The target was an ankyrin repeat domain-containing protein from Mesorhizobium, and the sequence used may be just one domain of it. The site lay near its N-terminal end, where helices and adjoining loops present a largely nonpolar surface. The binder was a 113-residue nanobody (VHH), numbered here sequentially along the chain and not by an antibody scheme.

Target sequence: MIDGGADPNMRGVNDWTPLHYSVVIRSAEAIRLLLAASADPMLETRIDNYTTAAEEADNAGFEAGASLLRDAIAGRDSS

Starting nanobody: EVQLVESGGGVVQPGGSLRLSCVASRINIKPHVMAWYRQTPGNQRDWLATIFSGGLTLYADSVKGRFTVSRDNAKNTVYLQMNSLRPEDTALYYCRDLNYNYWGQGTLVTVSS

Backbone model:
């Protein structure tokens, strides 16, 4: 659940988005919650490997998270 | 050295409430993303709630509506308000700093009649 006024894409101190942190959390549920609040799955980091959260999930072996994030990206592109 | 110290655990009856605290030292948590997890014996740590530096909060379905995460940056502290506690909430509760991957030692919550 997202509180009103909170930006689901606000970057933190290391320029990661909330979706990137959901991979660290390692929770598919956190990913779904952020996506439902209009978090942008295409945003990349700007200070590491310039990766999306889907790519970070793949690198971490978090297959369920990677699949959810890739599906969200495909849904935005396949209109 | 960096420490996260949880407190506020204890024994409570079903339907009761507890407030957990996580006090950080030797780091400033204000710009950090902080989370709560819990663990029962023989299981992995389960994610419960996250609070972002900008105020965004997320909750696992299992605790949504019953638990509230909050922070007081002036006290360098994160809180977990737990209401309507059930025996299934019995666990060791951990605070985690997601920016540096630090964990506290945990505080035990026992919910029993």
């Amino acid at each position: 659940m997202i509180d009103g006024g909170a930006d689901p894409n606000m970057r933190g101190v290391n320029d990661w988005t909330p979706l990137h942190y959901s991979v660290v959390i390692r929770s598919a549920e956190a990913i779904r919650l952020l996506l439902a609040a209009s978090a942008d799955p295409m945003l990349e980091t700007r200070i590491d490997n310039y990766t999306t959260a889907a790519e970070e999930a793949d690198n971490a072996g978090f297959e369920a998270g990677a699949s959810l994030l890739r599906d969200a990206i495909a849904g935005r592109d396949s209109s | 050295e960096v420490q996260l110290v949880e407190s506020g655990g204890g024994v409570v009856q079903p339907g009761g409430s507890l407030r957990l605290s996580c006090v950080a030292s030797r780091i400033n948590i204000k710009p950090h993303v902080m989370a709560w997890y819990r663990q029962t014996p023989g299981n992995q740590r389960d994610w419960l709630a996250t609070i972002f530096s900008g105020g965004l909060t997320l909750y696992a379905d299992s605790v949504k509506g019953r638990f509230t995460v909050s922070r007081d940056n002036a006290k360098n502290t994160v809180y977990l308000q737990m209401n309507s506690l059930r025996p299934e909430d019995t666990a060791l509760y951990y605070c985690r700093d997601l920016n540096y991957n630090y964990w506290g030692q945990g505080t035990l919550v026992t919910v029993s009649s």

All structures and outcomes described here were computed, and none was measured in an experiment.

At the start, the nanobody's CDR1 met target V13 and Y21, CDR2 covered a patch including target I2, P18 and L34, and CDR3 reached target Y21, V24 and I25. The framework also took part: Y37 hydrogen-bonded to the backbone of target I25, W47 lay against target I25, S27, E29 and A30, and the backbone of D61 hydrogen-bonded to target E29. Each mutant was made from the best design so far and compared with it.

## Mutant 1: position 96

Replacing R with E at position 96, in CDR3, decreased predicted affinity. The arginine had hydrogen-bonded to the backbone of target V24, whereas glutamate made no lasting contact. Binder L98 gained a contact with target Y21, but that did not compensate. A backbone carbonyl needs a hydrogen-bond donor, which the shorter, negatively charged glutamate probably could not supply.

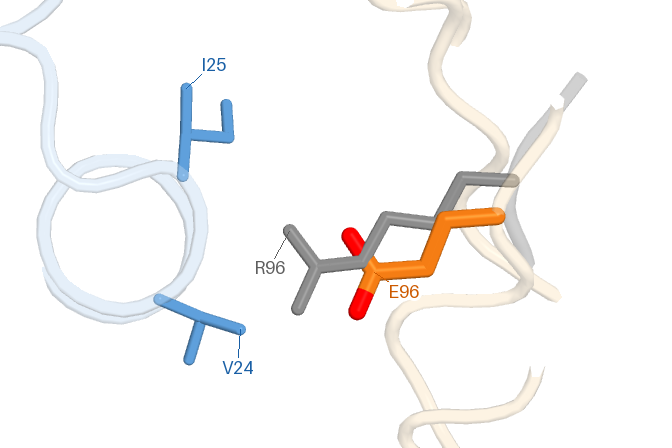
R to E at position 96 near target V24 and I25, with the old side chain gray, the new one orange and target residues blue. These views use one predicted model apiece and draw its polar contacts as dashes; the text follows the consensus of the predictions, so the two can differ.

## Mutant 2: positions 55 and 58

G to N at position 55 and L to F at position 58, both in CDR2, were strongly disfavored by the calculation. G55 had only grazed target D3, while L58 had rested against target I2 and L34. The mutant had no reliable docking arrangement, so its new contacts were unknown. A rigid ring may have crowded the nonpolar patch, or the loop may have needed glycine's flexibility.

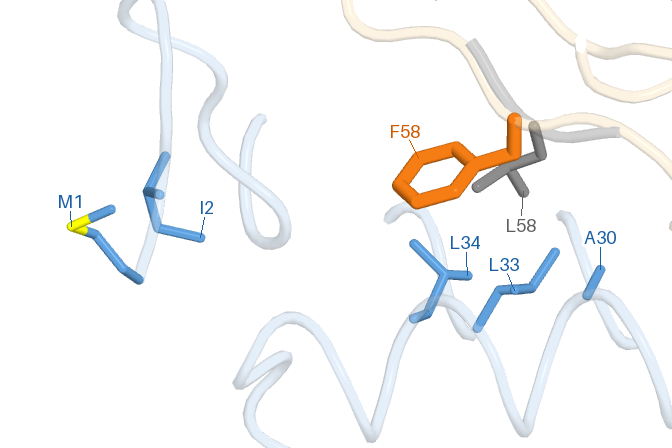
L to F at position 58, with target I2, A30, L33 and L34.

## Mutant 3: position 99

With N to K at position 99, in CDR3, predicted affinity fell sharply. The asparagine had both touched and hydrogen-bonded to target Y21, and the lysine mutant could not be placed with confidence. A long, charged side chain was probably hard to accommodate where a compact, neutral one had been.

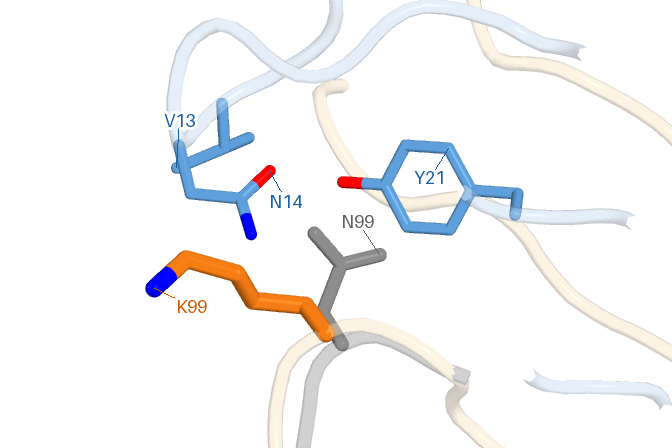
N to K at position 99, with target V13, N14 and Y21.

## Mutant 4: positions 52 and 96

The calculation heavily disfavored F to M at position 52, in CDR2, combined with R to V at position 96. The model lost its well-defined binding mode. F52 had lain against target P18 and Y21, both good partners for a flat ring, which methionine lacks. Valine, for its part, could not make arginine's hydrogen bond to target V24. Either loss could have been responsible.

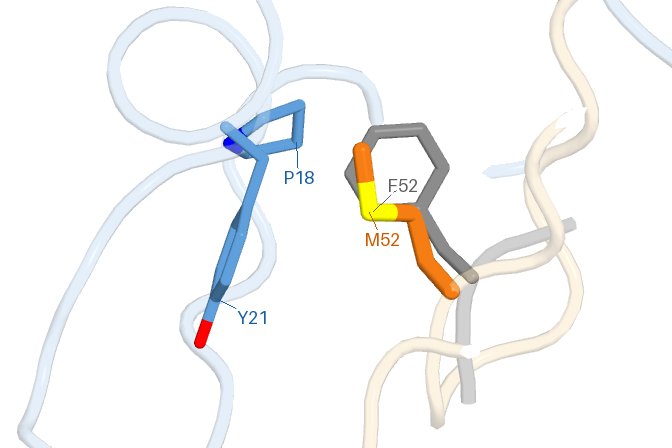
F to M at position 52, with target P18 and Y21.

## Mutant 5: positions 58 and 99

L to F at position 58, paired with N to S at position 99, produced a large decrease in predicted affinity. No dependable complex emerged to show what became of the contacts with target I2, L34 and Y21. Phenylalanine at 58 had now appeared in two strongly disfavored mutants, but never alone, so the smaller serine at 99 could also have contributed.

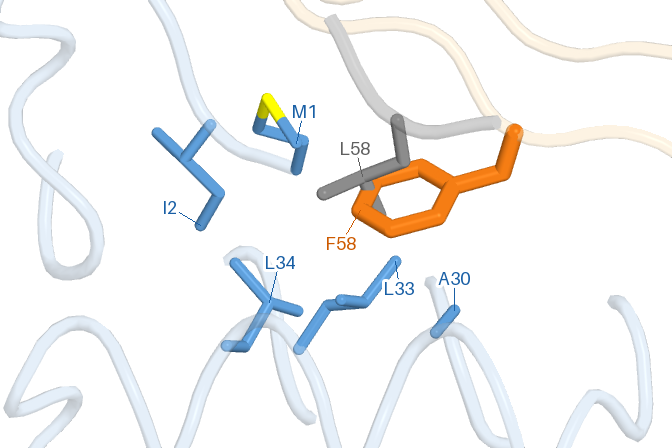
L to F at position 58, with target M1, I2, A30, L33 and L34.

## Mutant 6: position 56

Changing L to N at position 56, in CDR2, greatly decreased predicted affinity. Leucine had nestled against target I2, A6 and P18, and with asparagine the nanobody's placement became uncertain. The two side chains are similar in size, so polarity was the likely cause: an amide gives up favorable contacts with water when it enters a nonpolar patch.

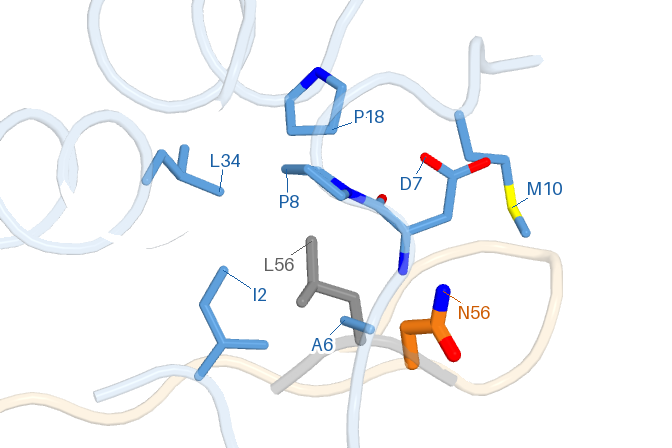
L to N at position 56, with target I2, A6, P8, P18 and L34.

## Mutant 7: positions 56 and 58

L to A at both positions 56 and 58 was strongly disfavored by the calculation, which found no convincing fit. Together the leucines had covered target I2, A6, P18 and L34. Alanine is nonpolar too, but its methyl group was probably too short to cover that surface.

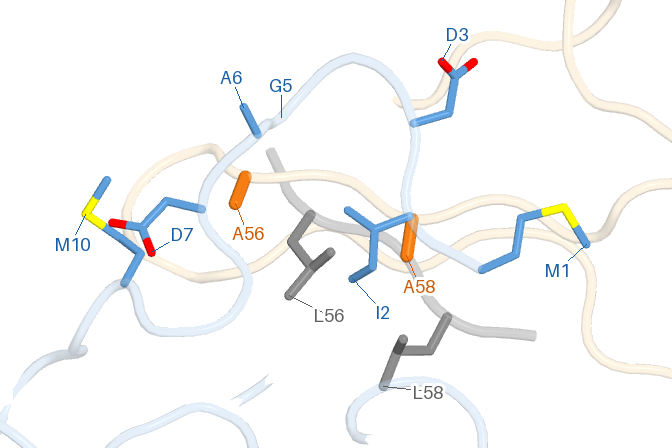
L to A at positions 56 and 58, with target M1, I2, D3 and A6.

## Mutant 8: positions 56 and 58

Predicted affinity dropped steeply with L to K at position 56 and L to M at position 58. The binding geometry was again unresolved. Lysine would have brought a charge to target I2, A6 and P18, a plausible problem given the result with asparagine. Methionine kept the nonpolar character at 58, and its own effect could not be separated out.

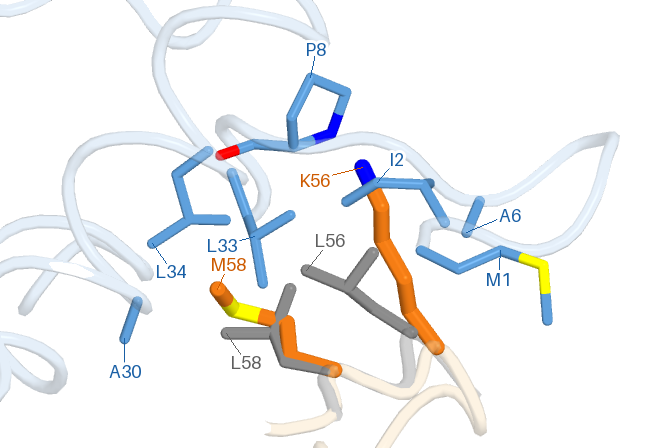
L to K at position 56 and L to M at position 58, laid onto the earlier design's pose, with target I2, A6, A30 and L34.

## Mutant 9: positions 31 and 58

P to K at position 31, in CDR1, together with L to I at position 58, increased predicted affinity. Lysine only brushed target V13, against which proline had rested. Isoleucine kept the contact with target L34 and exchanged target I2 for A30. Nearby, binder W47 gained target L33, binder F52 traded target Y21 for L34, and binder R96 added close contact with target V24.

Isoleucine branches nearer the backbone than leucine, which may have let the nanobody sit more snugly on the target helix, although neither replacement was tested alone. Both were carried forward in the new best design so far.

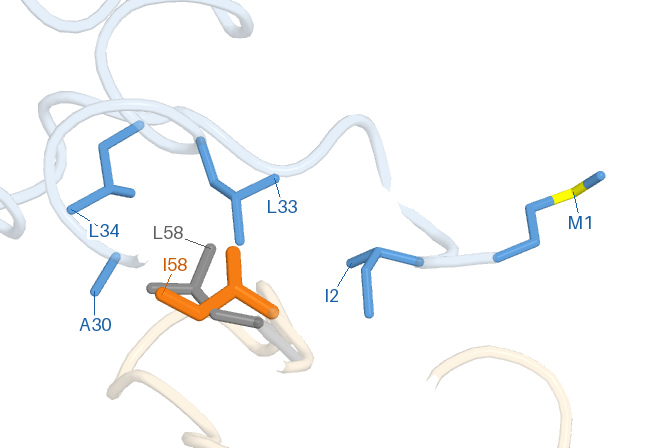
L to I at position 58, with target I2, A30, L33 and L34.

## Mutant 10: position 58

I to G at position 58 caused a large decrease in predicted affinity. Removing the side chain that met target A30 and L34 left no trustworthy model of the complex. Glycine probably opened a gap in the nonpolar contact and may also have loosened the nanobody's backbone.

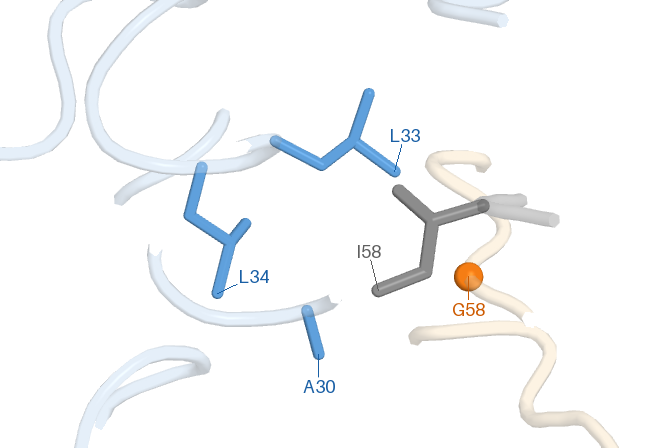
I to G at position 58, with target A30, L33 and L34.

## Mutant 11: positions 33 and 54

V to T at position 33, in CDR1, and G to R at position 54, in CDR2, were together heavily disfavored by the calculation. V33 had leaned on target Y21 and G54 had just reached target M10, but the mutant could not be docked reliably. Threonine would have put a hydroxyl beside the aromatic ring, and arginine would have added bulk and charge where there had been no side chain. Either might have disturbed the fit.

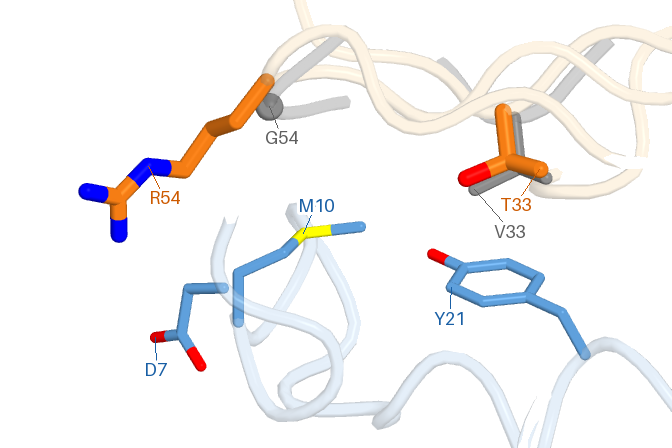
V to T at position 33 and G to R at position 54, with target D7, M10 and Y21.

## Mutant 12: positions 33 and 53

The calculation favored V to P at position 33 combined with S to L at position 53, in CDR2. Proline preserved the contact with target Y21. Where serine had only skimmed target G12, leucine settled against both M10 and G12, while binder L98 lost a contact with target V24. Proline's compact ring suits an aromatic partner, and leucine covered more of the target loop, so either could have helped. This mutant became the best design so far, and both replacements were kept.

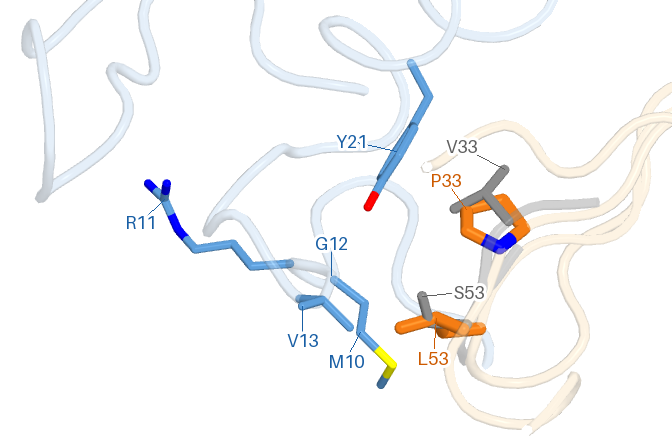
V to P at position 33 and S to L at position 53, with target M10, G12 and Y21.

## Mutant 13: positions 33 and 52

P to L at position 33 with F to Y at position 52 lowered predicted affinity greatly. P33 had contacted target Y21, and F52 target P18 and L34, whereas the mutant had no clear orientation on the target. Both replacements enlarged a side chain, and tyrosine also added a polar group, so crowding or a buried hydroxyl could explain the result.

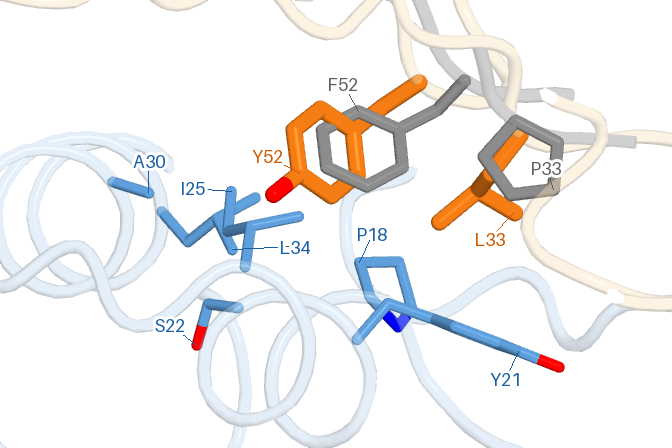
P to L at position 33 and F to Y at position 52, with target P18, Y21 and L34.

## Mutant 14: positions 59 and 98

A large decrease in predicted affinity followed Y to E at position 59, in CDR2, and L to K at position 98, in CDR3. Y59 had made only glancing contact with target E29 and L33, while L98 had sat against target Y21 and I25. No credible complex was obtained. Glutamate may have been repelled by target E29, and lysine's charge may have suited the nonpolar surface poorly.

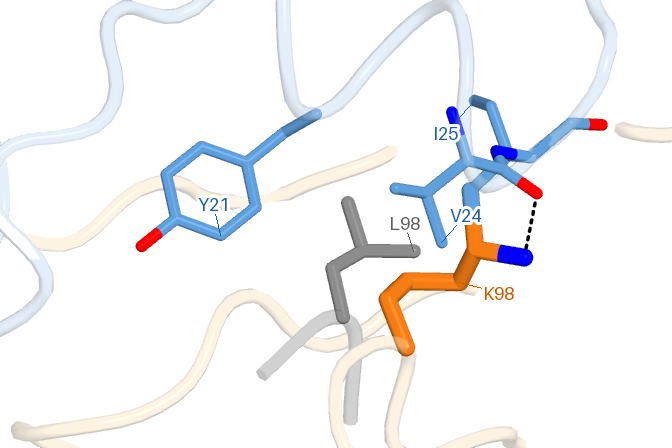
L to K at position 98, with target Y21, V24 and I25.

## Mutant 15: positions 50 and 98

T to M at position 50, in CDR2, plus L to Y at position 98 was strongly disfavored by the calculation, and the docking became uncertain. Both original residues had touched target I25, with L98 also meeting target Y21. Two larger side chains converging on I25 may have held the proteins apart.

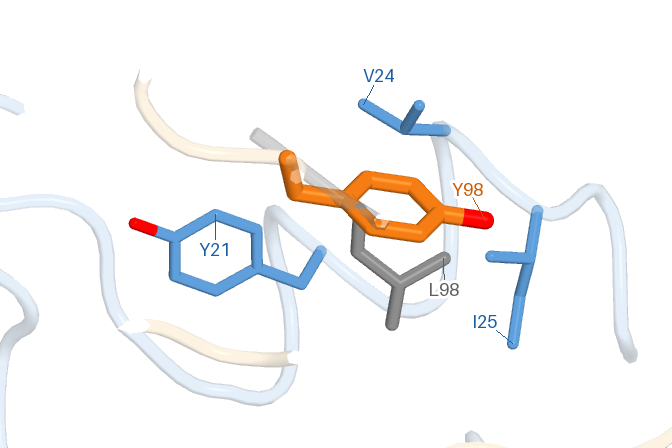
L to Y at position 98, with target Y21, V24 and I25.

## Mutant 16: position 53

L to N at position 53 left predicted affinity essentially unchanged. Asparagine gave up leucine's contacts with target M10 and G12 but hydrogen-bonded to the backbone of target R11. This loop offers both nonpolar surface and backbone polar groups, so one interaction apparently stood in for the other. The best design so far retained leucine.

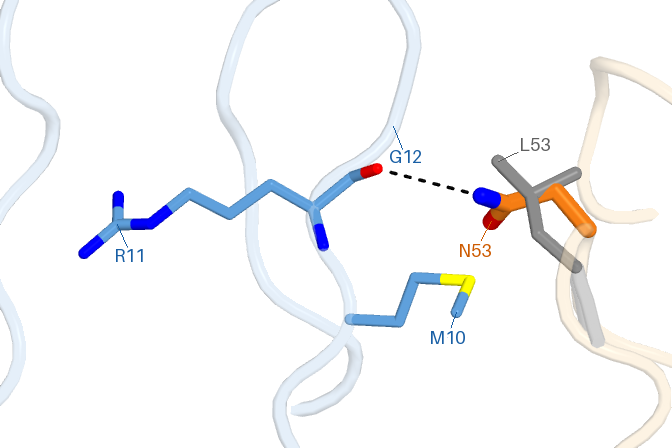
L to N at position 53, with target M10, R11 and G12.

## Mutant 17: positions 52 and 98

Predicted affinity decreased sharply on combining F to Y at position 52 with L to F at position 98. F52 had met target P18 and L34, and L98 target Y21 and I25, but the mutant's contacts could not be modelled dependably. The result fitted the idea that both positions had little spare room, though neither was ever changed alone.

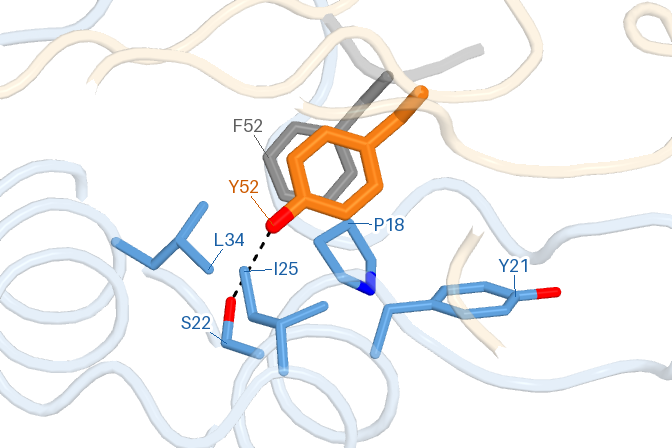
F to Y at position 52, with target P18, Y21, I25 and L34.

## Mutant 18: positions 56 and 96

L to I at position 56 with R to Y at position 96 was disfavored by the calculation. Isoleucine contacted target A6 and P8 in place of I2. Tyrosine still touched target V24 but lacked arginine's hydrogen bond to its backbone. Binder L98 regained target V24, and binder W47 lost target L33. The missing hydrogen bond was a plausible cause, as in mutant 1, but a cost from isoleucine could not be excluded.

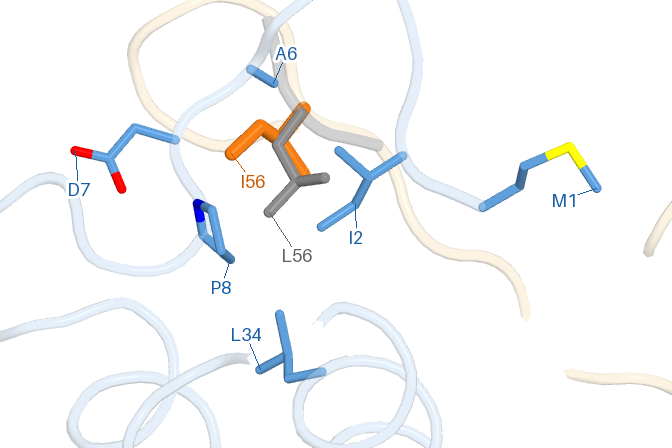
L to I at position 56, with target I2, A6, P8 and L34.

## Mutant 19: position 99

Replacing N with T at position 99 increased predicted affinity. Asparagine's hydrogen bond to target Y21 disappeared, threonine rested against target N14 instead, and binder F52 recovered its contact with target Y21. That hydrogen bond was thus dispensable in this design. A compact, branched side chain may have fitted better here, offering a methyl group that serine lacks without lysine's length and charge. The replacement was kept.

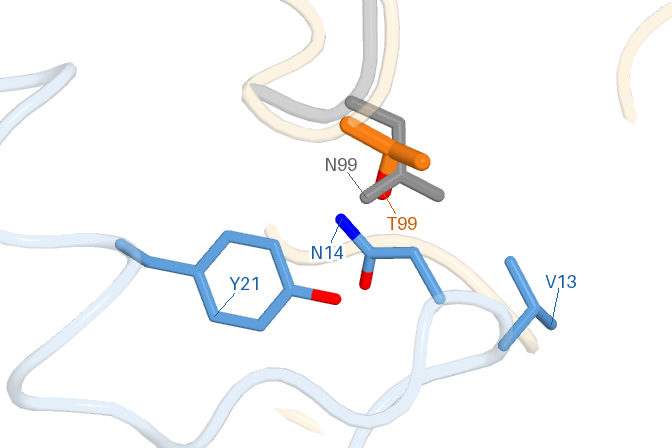
N to T at position 99, with target V13, N14 and Y21.

## What the target wants from a binder

Mutant 19 was the best design overall, with a confidently modelled interface and a large increase in predicted affinity over the start. It carried P to K at position 31, V to P at 33, S to L at 53, L to I at 58 and N to T at 99.

Final nanobody: EVQLVESGGGVVQPGGSLRLSCVASRINIKKHPMAWYRQTPGNQRDWLATIFLGGLTIYADSVKGRFTVSRDNAKNTVYLQMNSLRPEDTALYYCRDLTYNYWGQGTLVTVSS

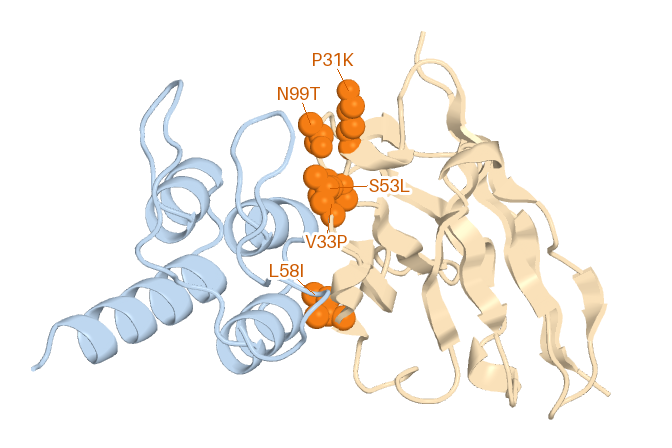
The whole final complex, with the target pale blue, the nanobody pale orange and the side chains that differ from the start as orange spheres.

The predictions favored closely fitting nonpolar side chains across the site. In the final model, binder L56 covered target A6 and P8, I58 covered target A30, L33 and L34, and F52 lay against target P18, Y21 and L34. Binder P33 and L98 met target Y21, while T50, L98 and framework W47 gathered around target I25. The clearest evidence for nonpolar bulk came from positions 56 and 58, where single replacements were tested.

Among polar contacts, the predictions favored keeping R96 as a donor to the backbone of target V24. The untested framework hydrogen bonds, from Y37 to target I25 and from D61 to target E29, were also present in the final model. Position 99 did best with small, neutral threonine beside target N14, and position 53 accepted either leucine or asparagine against the target loop.

The replacements to avoid, by the calculation, were a polar residue at 56, loss of the side chain at 58, lysine at 99 and glutamate at 96. More tentatively, since they were tried only in pairs, the predictions also argued against larger or charged side chains at 33, 50, 52, 54 and 98, and against an aromatic ring at 58.